Researcher: The target is a DUF4279 domain-containing protein from Pseudomonadota, possibly a single domain of it: MYMINITIGLSGTDPKTGQEIWLSKIEKKNESEYNIDRLIFLMDRVLDDAVKFGGDNGLEGVRNYHVQLLVGISSDEEDNIRPSFQLSPRIISRLSAAGASFDFDPYV

The starting minibinder is: MKLVKSVKVEDGKVIITVSPEVLNISQKLVVIGDGVKIIFKSDEGSEELEVDKNLIIRVEFEN

Modelled complex:
Amino acid sequence: MYMINITIGLSGTDPKTGQEIWLSKIEKKNESEYNIDRLIFLMDRVLDDAVKFGGDNGLEGVRNYHVQLLVGISSDEEDNIRPSFQLSPRIISRLSAAGASFDFDPYV
Amino acid sequence: MKLVKSVKVEDGKVIITVSPEVLNISQKLVVIGDGVKIIFKSDEGSEELEVDKNLIIRVEFEN
């Protein structure tokens, strides 16, 4: 049995300082199982947690941070699993609203 | 070099099978019409694929 680590975060640039910040980040360590529905749920949660940075405009206000949604999956095993992933129209719509790019790294 | 091995559209899904050489998958949300651009990257280069943003986008690794 091997363990996986999942990191999902929304990274952006503070428009006032120019410094890179995490608007939201969720880390799950030593998971015994990976599935696509769990990943989608966590991506939704990261976006939900970031909404406050947009103020009254919600995700549309997050555009000021020039954000990227980062998804990293790593394993303790040398022969790493190559996990599939899935993007739903809902997630695509929310990323578009936030002006976000998306980055998936199955070896982090 | 070919990173995208196949593309299949089925039941509101686009299923993209990629080479295990792909090290990173990224997306630019440049919405021109109904498209979303996905970028598959390896040590030696990259490949882009534009897909319908209204479909579920599933990426699987060959093997």
């Amino acid at each position: 049995m091997y363990m996986i680590n999942i990191t999902i975060g929304l990274s952006g640039t503070d428009p006032k300082t120019g410094q890179e910040i995490w608007l939201s980040k969720i880390e799950k360590k030593n998971e015994s199982e990976y599935n696509i529905d769990r990943l989608i749920f966590l991506m939704d949660r990261v976006l939900d947690d970031a909404v406050k940075f947009g103020g009254d405009n919600g995700l549309e206000g997050v555009r000021n941070y020039h954000v990227q949604l980062l998804v990293g999956i790593s394993s303790d095993e040398e022969d790493n699993i190559r996990p599939s992933f899935q993007l739903s129209p809902r997630i695509i719509s929310r990323l578009s609203a936030a002006g976000a790019s998306f980055d998936f790294d199955p070896y982090v | 070099m070919k990173l995208v091995k196949s593309v299949k559209v089925e039941d509101g899904k686009v299923i993209i099978t990629v080479s295990p050489e792909v090290l990173n998958i990224s997306q630019k949300l440049v919405v021109i019409g109904d498209g979303v651009k996905i970028i598959f990257k390896s040590d030696e280069g990259s490949e882009e694929l534009e897909v319908d943003k209204n479909l579920i986008i599933r990426v699987e690794f060959e093997n």

Modeller: Every structure and binding outcome here comes from computation rather than measurement.

Researcher: What consequence do V31H and F61E together have for binding?

Modeller: Predicted binding becomes much weaker, with no reliable pose. The binder's Phe61, in a loop, lies against target Arg82 and Pro106, while its strand residue Val31 has no consistent contact. Replacing that ring with a charge may be costly, but the two changes can't be separated.

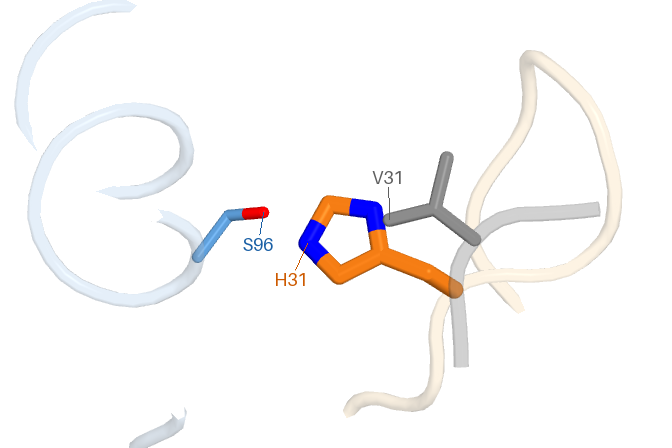
V31H overlaid on the earlier pose near target Ser96, with the old side chain gray, the new one orange and the target blue. The close-ups each come from a single predicted structure, whose polar contacts are dashed; the description keeps to bonds found in a majority of the models.

Researcher: Tell me plainly whether N24Y, S26T and V31I help or harm.

Modeller: They are predicted to help, and this variant becomes the incumbent. In the binder's loop, Asn24 gives up hydrogen bonds to target Asp103 and the Phe104 backbone, and Tyr24 rests against Asp105 instead. Where binder Ser26 only grazes the target, Thr26 hydrogen-bonds to Asp103. Binder Gln27 also reaches target Leu87, while Ile31 has no steady partner. The credit belongs to the set.

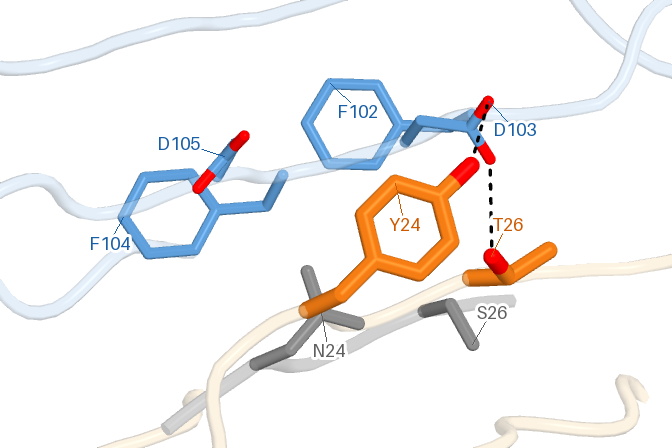
N24Y and S26T beside target Phe102, Asp103, Phe104 and Asp105.

Researcher: Does the variant with Y24K, I56F and I57A bind less well than the incumbent?

Modeller: Yes, far less well in the prediction, which finds no dependable pose. In the incumbent, Tyr24 meets target Asp105, Ile56 lies against target Gln86, and Ile57 pairs its backbone with target Leu87. Alanine can keep such a bond but favors strands less than isoleucine, so the pairing may suffer. Any of the three changes could be responsible.

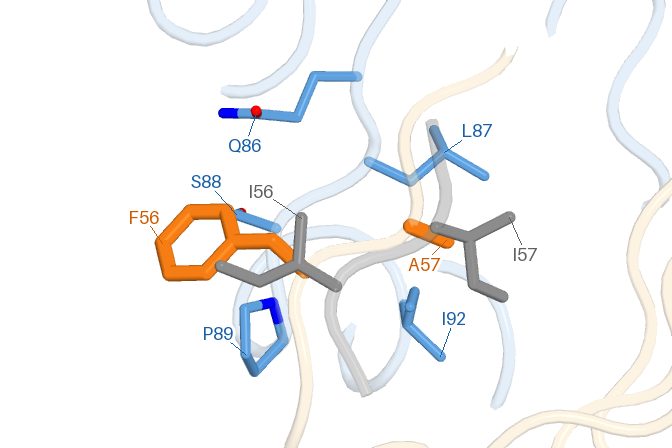
I56F and I57A near target Gln86, Leu87, Pro89 and Ile92.

Researcher: Does Q27P undermine what the incumbent does well?

Modeller: Yes, severely: the modelled complex loses its defined arrangement. The binder's strand residue Gln27 touches target Leu87 and Phe102 and shares a backbone hydrogen bond with Phe102. Proline has no amide hydrogen and restricts the backbone, which probably conflicts with the pairing in this pose.

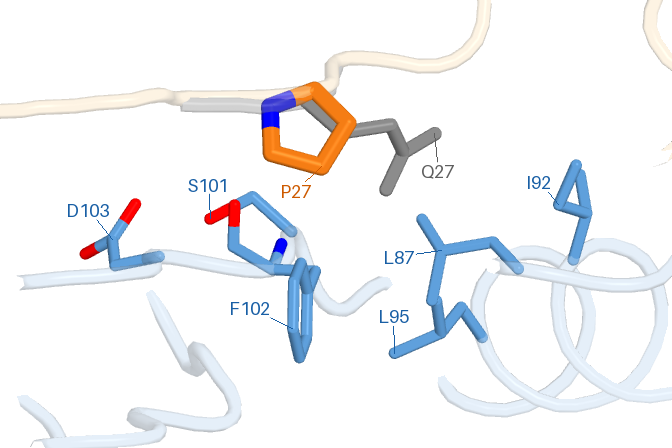
Q27P overlaid on the earlier pose near target Leu87, Phe102 and Asp103.

Researcher: What does K13P do to binding?

Modeller: Binding is expected to become much weaker, and no convincing pose emerges. The binder's Lys13 only brushes target Gln86, so lost contact explains little. It sits in the second strand, where proline may disturb the binder's own fold.

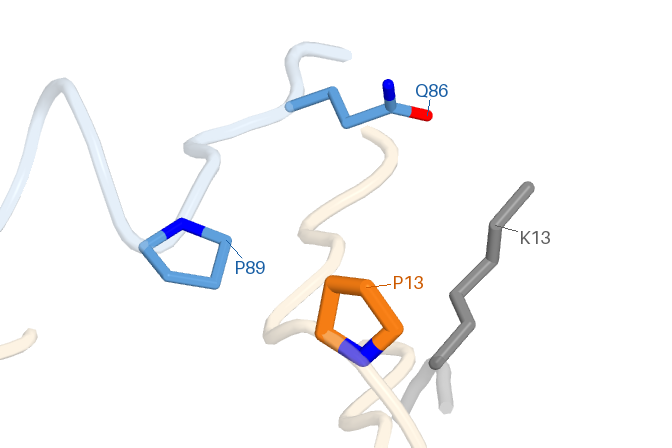
K13P overlaid on the earlier pose near target Gln86 and Pro89.

Researcher: Does F61I help or harm?

Modeller: It harms the prediction greatly, leaving the binder's placement uncertain. This change stands alone, so it shows that binder Phe61 matters. Isoleucine is hydrophobic too, but its short, branched side chain probably can't cover target Arg82 and Pro106 as a flat ring does.

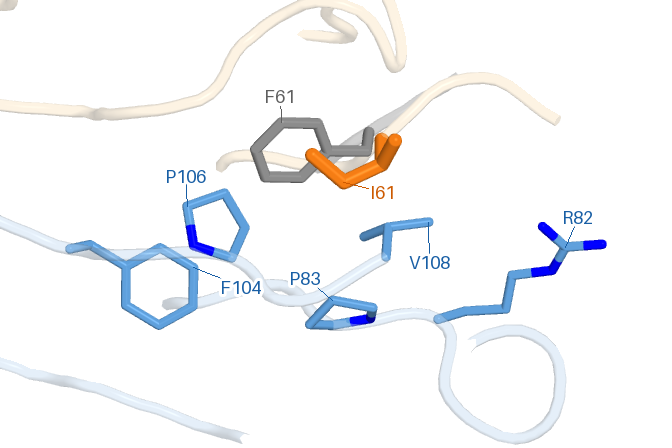
F61I among target Arg82, Pro83, Phe104 and Pro106.

Researcher: Does the N54V variant bind less well than the incumbent?

Modeller: Yes, it is predicted to bind less well. Either side chain at this binder loop position only skims target Pro89, but the pose moves and binder Gln27 loses target Leu87. Asparagine adopts turn conformations that valine resists, so the cause may be loop shape.

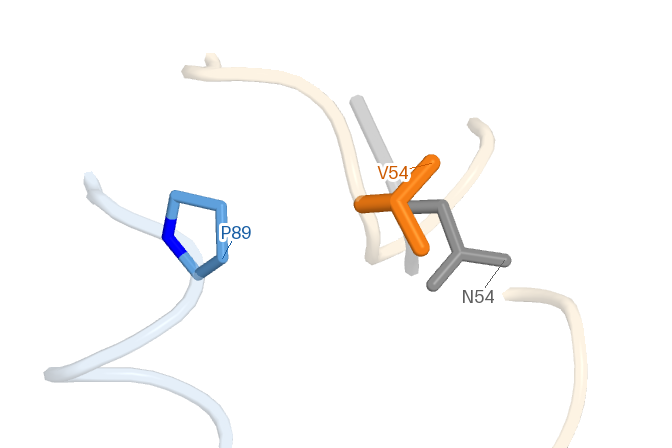
N54V next to target Pro89.

Researcher: Does L23P undermine the incumbent's hold on the target?

Modeller: No, it builds on it in the model and becomes the incumbent. In the binder's loop, Leu23 lightly touches target Arg82, Asp105 and Pro106, whereas Pro23 has no consistent contact. The pose shifts, though. Binder Gln27 takes over from Ile25 both the contact with target Phe85 and the backbone bond to Phe104, and binder Thr26 now meets Asp105. The strand appears to slide by two residues, perhaps because proline reshapes the loop leading into it.

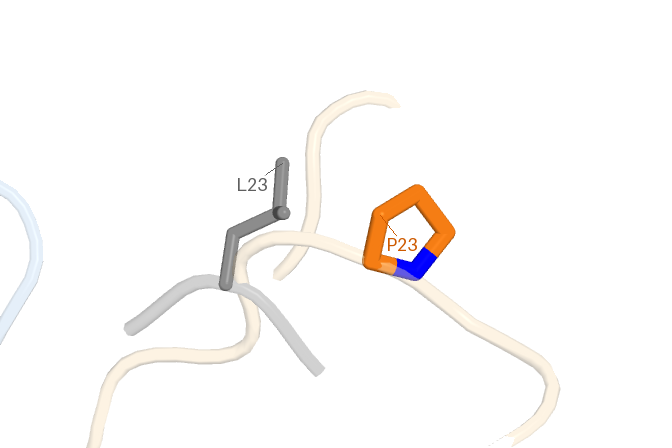
L23P with the old binder overlaid on the new pose and no target residue near enough to draw.

Researcher: What consequence does I31P have?

Modeller: Computed binding becomes far weaker, with no trustworthy pose. In the shifted arrangement, binder Ile31 nestles against Ile92, Leu95 and Ser96 on a target helix. Proline probably both reduces that largely hydrophobic contact and distorts the binder's strand.

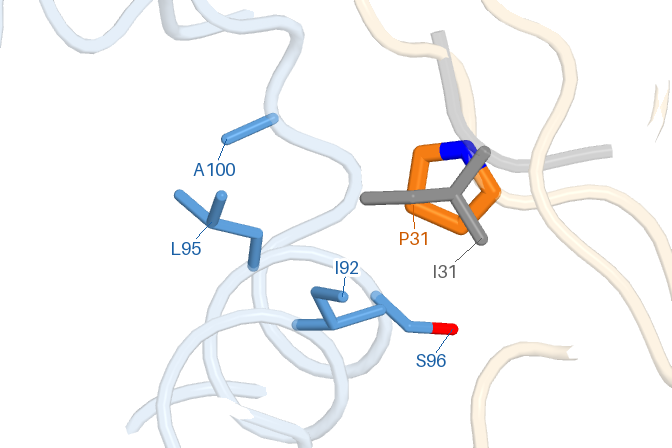
I31P facing target Ile92, Leu95, Ser96 and Ala100.

Researcher: Tell me whether Q27P helps or harms on this incumbent.

Modeller: It is predicted to help, and is carried forward. Binder Gln27 touches target Phe85, while Pro27 fits against both Phe85 and Phe104. The backbone bond to Phe104 survives, necessarily through proline's carbonyl. Binder Phe61 also gains contact with Phe104 and Pro106, and the backbone of binder Glu62 bonds to target Arg82. The same change fails in the earlier pose, so its value seems to depend on how the strands line up.

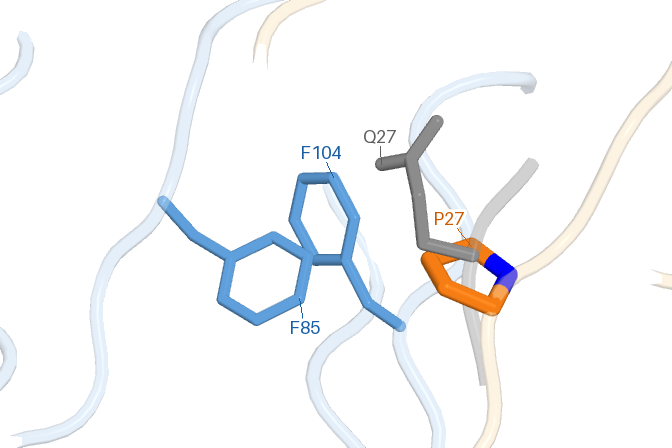
Q27P against target Phe85 and Phe104.

Researcher: Does the V59L variant bind less well?

Modeller: Yes, much less well by prediction. Like Val59, binder Leu59 touches target Phe85 and pairs with its backbone. However, binder Pro27 loses Phe85, and a new contact between binder Val36 and target Ile92 doesn't compensate. A larger side chain may crowd the space around Phe85.

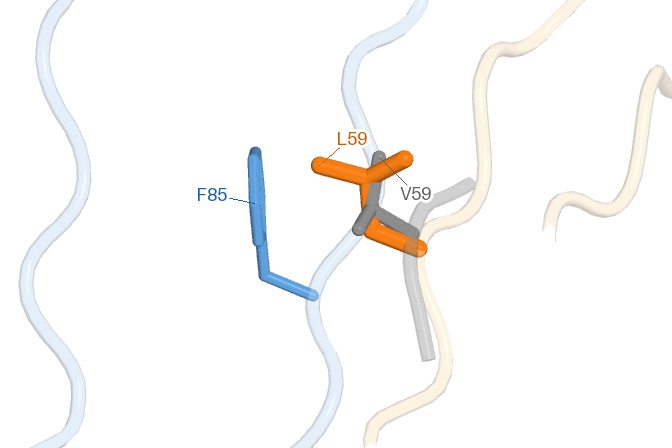
V59L beside target Phe85.

Researcher: Do I31M, R58E and F61Y undermine the incumbent?

Modeller: No, the variant keeps pace in the prediction, and the incumbent stays. Binder Met31 covers the same helix residues as isoleucine. Binder Glu58 keeps arginine's contact and hydrogen bond with target Gln86 but drops the bond to Ser84. Binder Tyr61 preserves the ring's contacts, adding target Tyr107 and a backbone bond to Ser84, while binder Glu62 loses its bond to Arg82. Gains and losses may cancel.

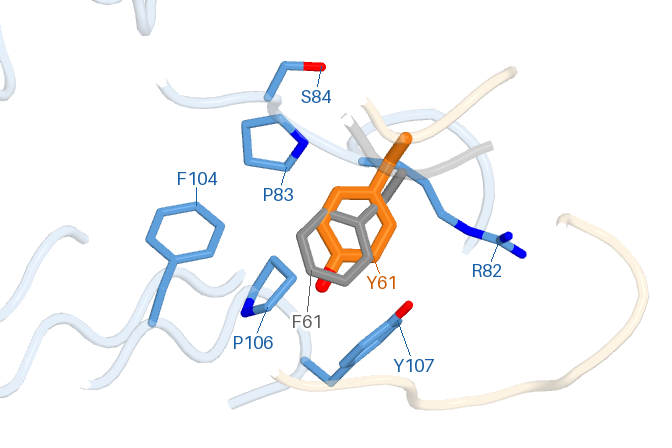
F61Y among target Arg82, Ser84, Phe104, Pro106 and Tyr107.

Researcher: How does P27M affect binding?

Modeller: Predicted binding becomes weaker. Binder Met27 keeps proline's contacts with target Phe85 and Phe104, backbone bond included, and binder Leu29 even gains target Ile92. The contacts don't explain the decline, though proline's rigidity may be useful in this pose.

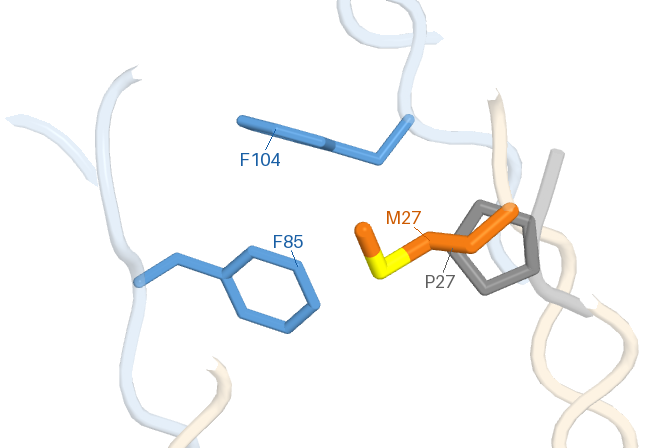
P27M next to target Phe85 and Phe104.

Researcher: Do I31L and N54V help or harm?

Modeller: They do great harm in the model, which settles on no pose. Binder Ile31 is the contact with target Ile92, Leu95 and Ser96, and leucine branches differently. Binder Asn54 merely skirts target Pro89, but N54V alone is unfavorable in an earlier design, so I can't pin this on leucine.

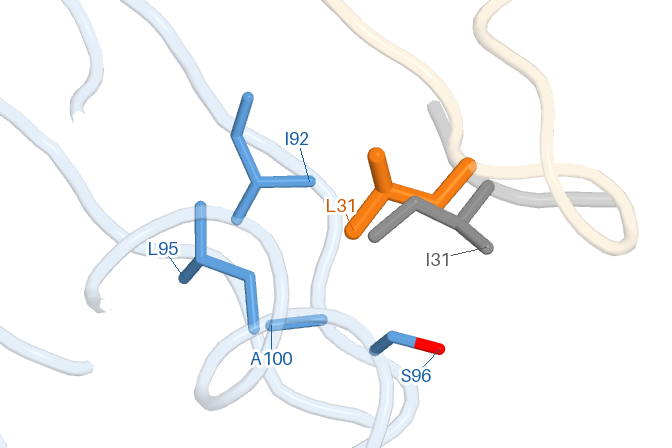
I31L near target Ile92, Leu95, Ser96 and Ala100.

Researcher: Does the variant with D43K and N63K bind less well than the incumbent?

Modeller: No, it is expected to bind better and becomes the incumbent. Binder loop position 43 has no steady contact either way. At the binder's C-terminus, Asn63 hydrogen-bonds to target Arg82, whereas Lys63 lies against target Asp79 and bonds to its backbone. Binder Glu62 loses its bond to Arg82. Added positive charge may suit this acidic loop, though neither change is isolated.

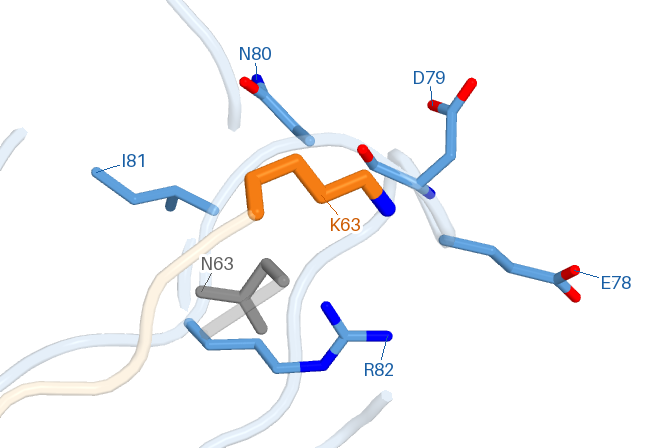
N63K by target Glu78, Asp79, Asn80 and Arg82.

Researcher: Do P27M and K63N undermine what the incumbent does well?

Modeller: Yes, heavily, according to the prediction. Binder Met27 again retains target Phe85 and Phe104, but binder Asn63 gives up Asp79 and only grazes target Asn80. P27M is already unfavorable alone, and losing the lysine's contact plausibly adds to the cost.

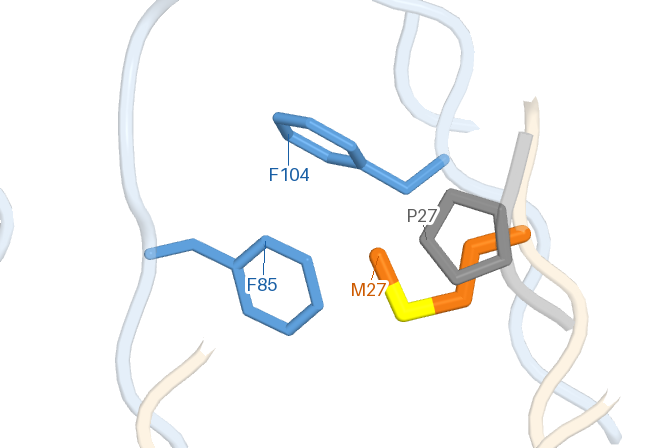
P27M alongside target Phe85 and Phe104.

Researcher: What consequence does V30I have?

Modeller: Essentially none: predicted binding is unchanged, and Val30 stays. Both side chains suit the binder's strand and make only glancing contact with target Ser101, so the extra carbon seems to have little to do.

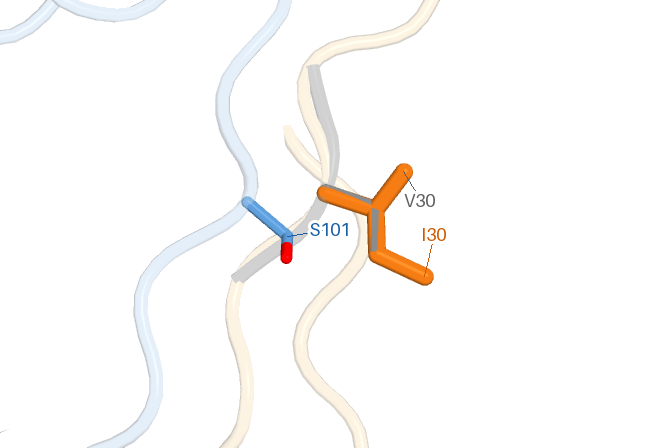
V30I beside target Ser101.

Researcher: Tell me plainly whether L55Q, I56L and F61L help or harm.

Modeller: They harm computed binding greatly. Binder Gln55 stays as peripheral as leucine, near target Leu87 and Pro89, and binder Leu56 keeps target Gln86. Binder Leu61 holds target Arg82 and Phe104 and gains Pro83 and a backbone bond to Ser84, but loses Pro106. Elsewhere, binder Ile57 gains target Ile92 and binder Lys28 loses target Asp103. The missing ring is a suspect, given F61I, but the blame can't be assigned.

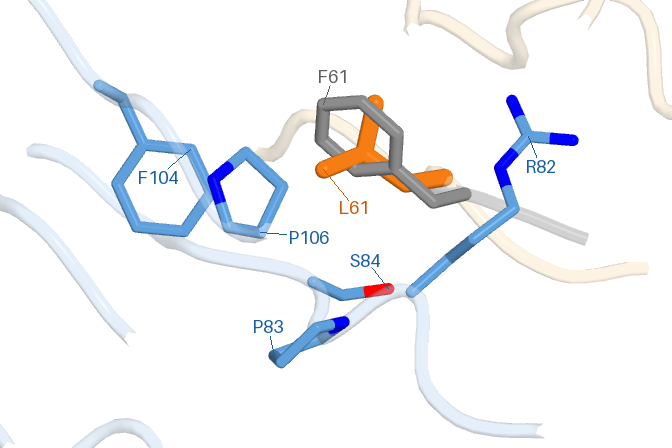
F61L among target Arg82, Pro83, Ser84, Phe104 and Pro106.

Researcher: Does the variant with V59I, F61D and K63E bind less well?

Modeller: Yes, it is predicted to bind far less well. Binder Ile59 keeps valine's interactions with target Phe85. Binder Asp61 forms a salt bridge with target Arg82 but abandons Phe104 and Pro106, and binder Glu63 loses Asp79, perhaps through charge repulsion. Binder Lys28 and Arg58 also lose packing against target Asp103 and Gln86. Neither the salt bridge nor a new contact from binder Ile57 to target Ile92 rescues the set.

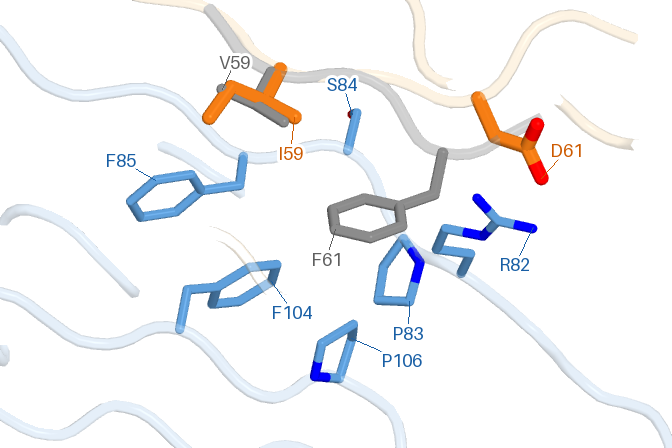
F61D and V59I near target Arg82, Phe85, Phe104 and Pro106.

Researcher: Which design is best overall?

Modeller: The one carrying L23P, N24Y, S26T, Q27P, V31I, D43K and N63K. It has a confidently modelled interface and far better predicted binding than the start. Its sequence is: MKLVKSVKVEDGKVIITVSPEVPYITPKLVIIGDGVKIIFKSKEGSEELEVDKNLIIRVEFEK

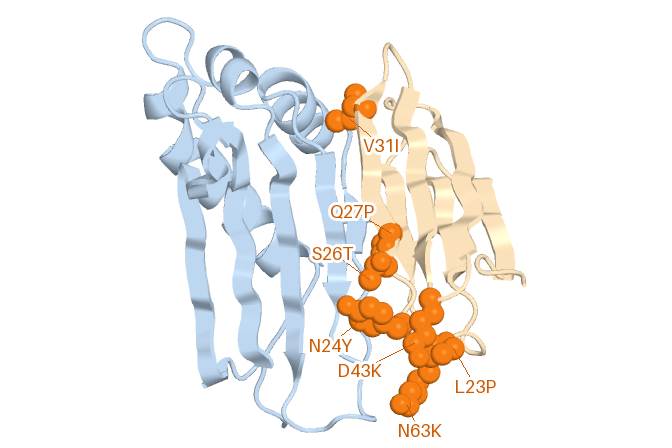
The whole final complex, with the target pale blue, the binder pale orange and side chains that differ from the start as orange spheres.

Researcher: What does this target want from a binder?

Modeller: The predictions favor two binder strands that pair with target strands. Binder Pro27 and Leu29 make backbone bonds to target Phe104 and Phe102, while binder Ile57 and Val59 do so to target Leu87 and Phe85. Hydrophobic side chains gather around target Phe85, with proline preferred to glutamine or methionine at binder position 27 and compact valine to leucine at 59. Position 31 suits isoleucine, or possibly methionine, against the target's Ile92 and Leu95. Position 61 favors an aromatic ring spanning target Arg82, Phe104 and Pro106.

At the edges, binder Thr26 and Lys28 meet target Asp105 and Asp103, binder Ile56 and Arg58 meet target Gln86, and binder Lys63 meets target Asp79. Away from the contacts, proline at binder position 23 and asparagine at 54 appear to support the preferred pose.

The predictions argue against losing the ring at 61, enlarging 59, and putting proline at 13 or 31. Proline at 27 is favored only once the strand has shifted to place it against the target's Phe85 and Phe104.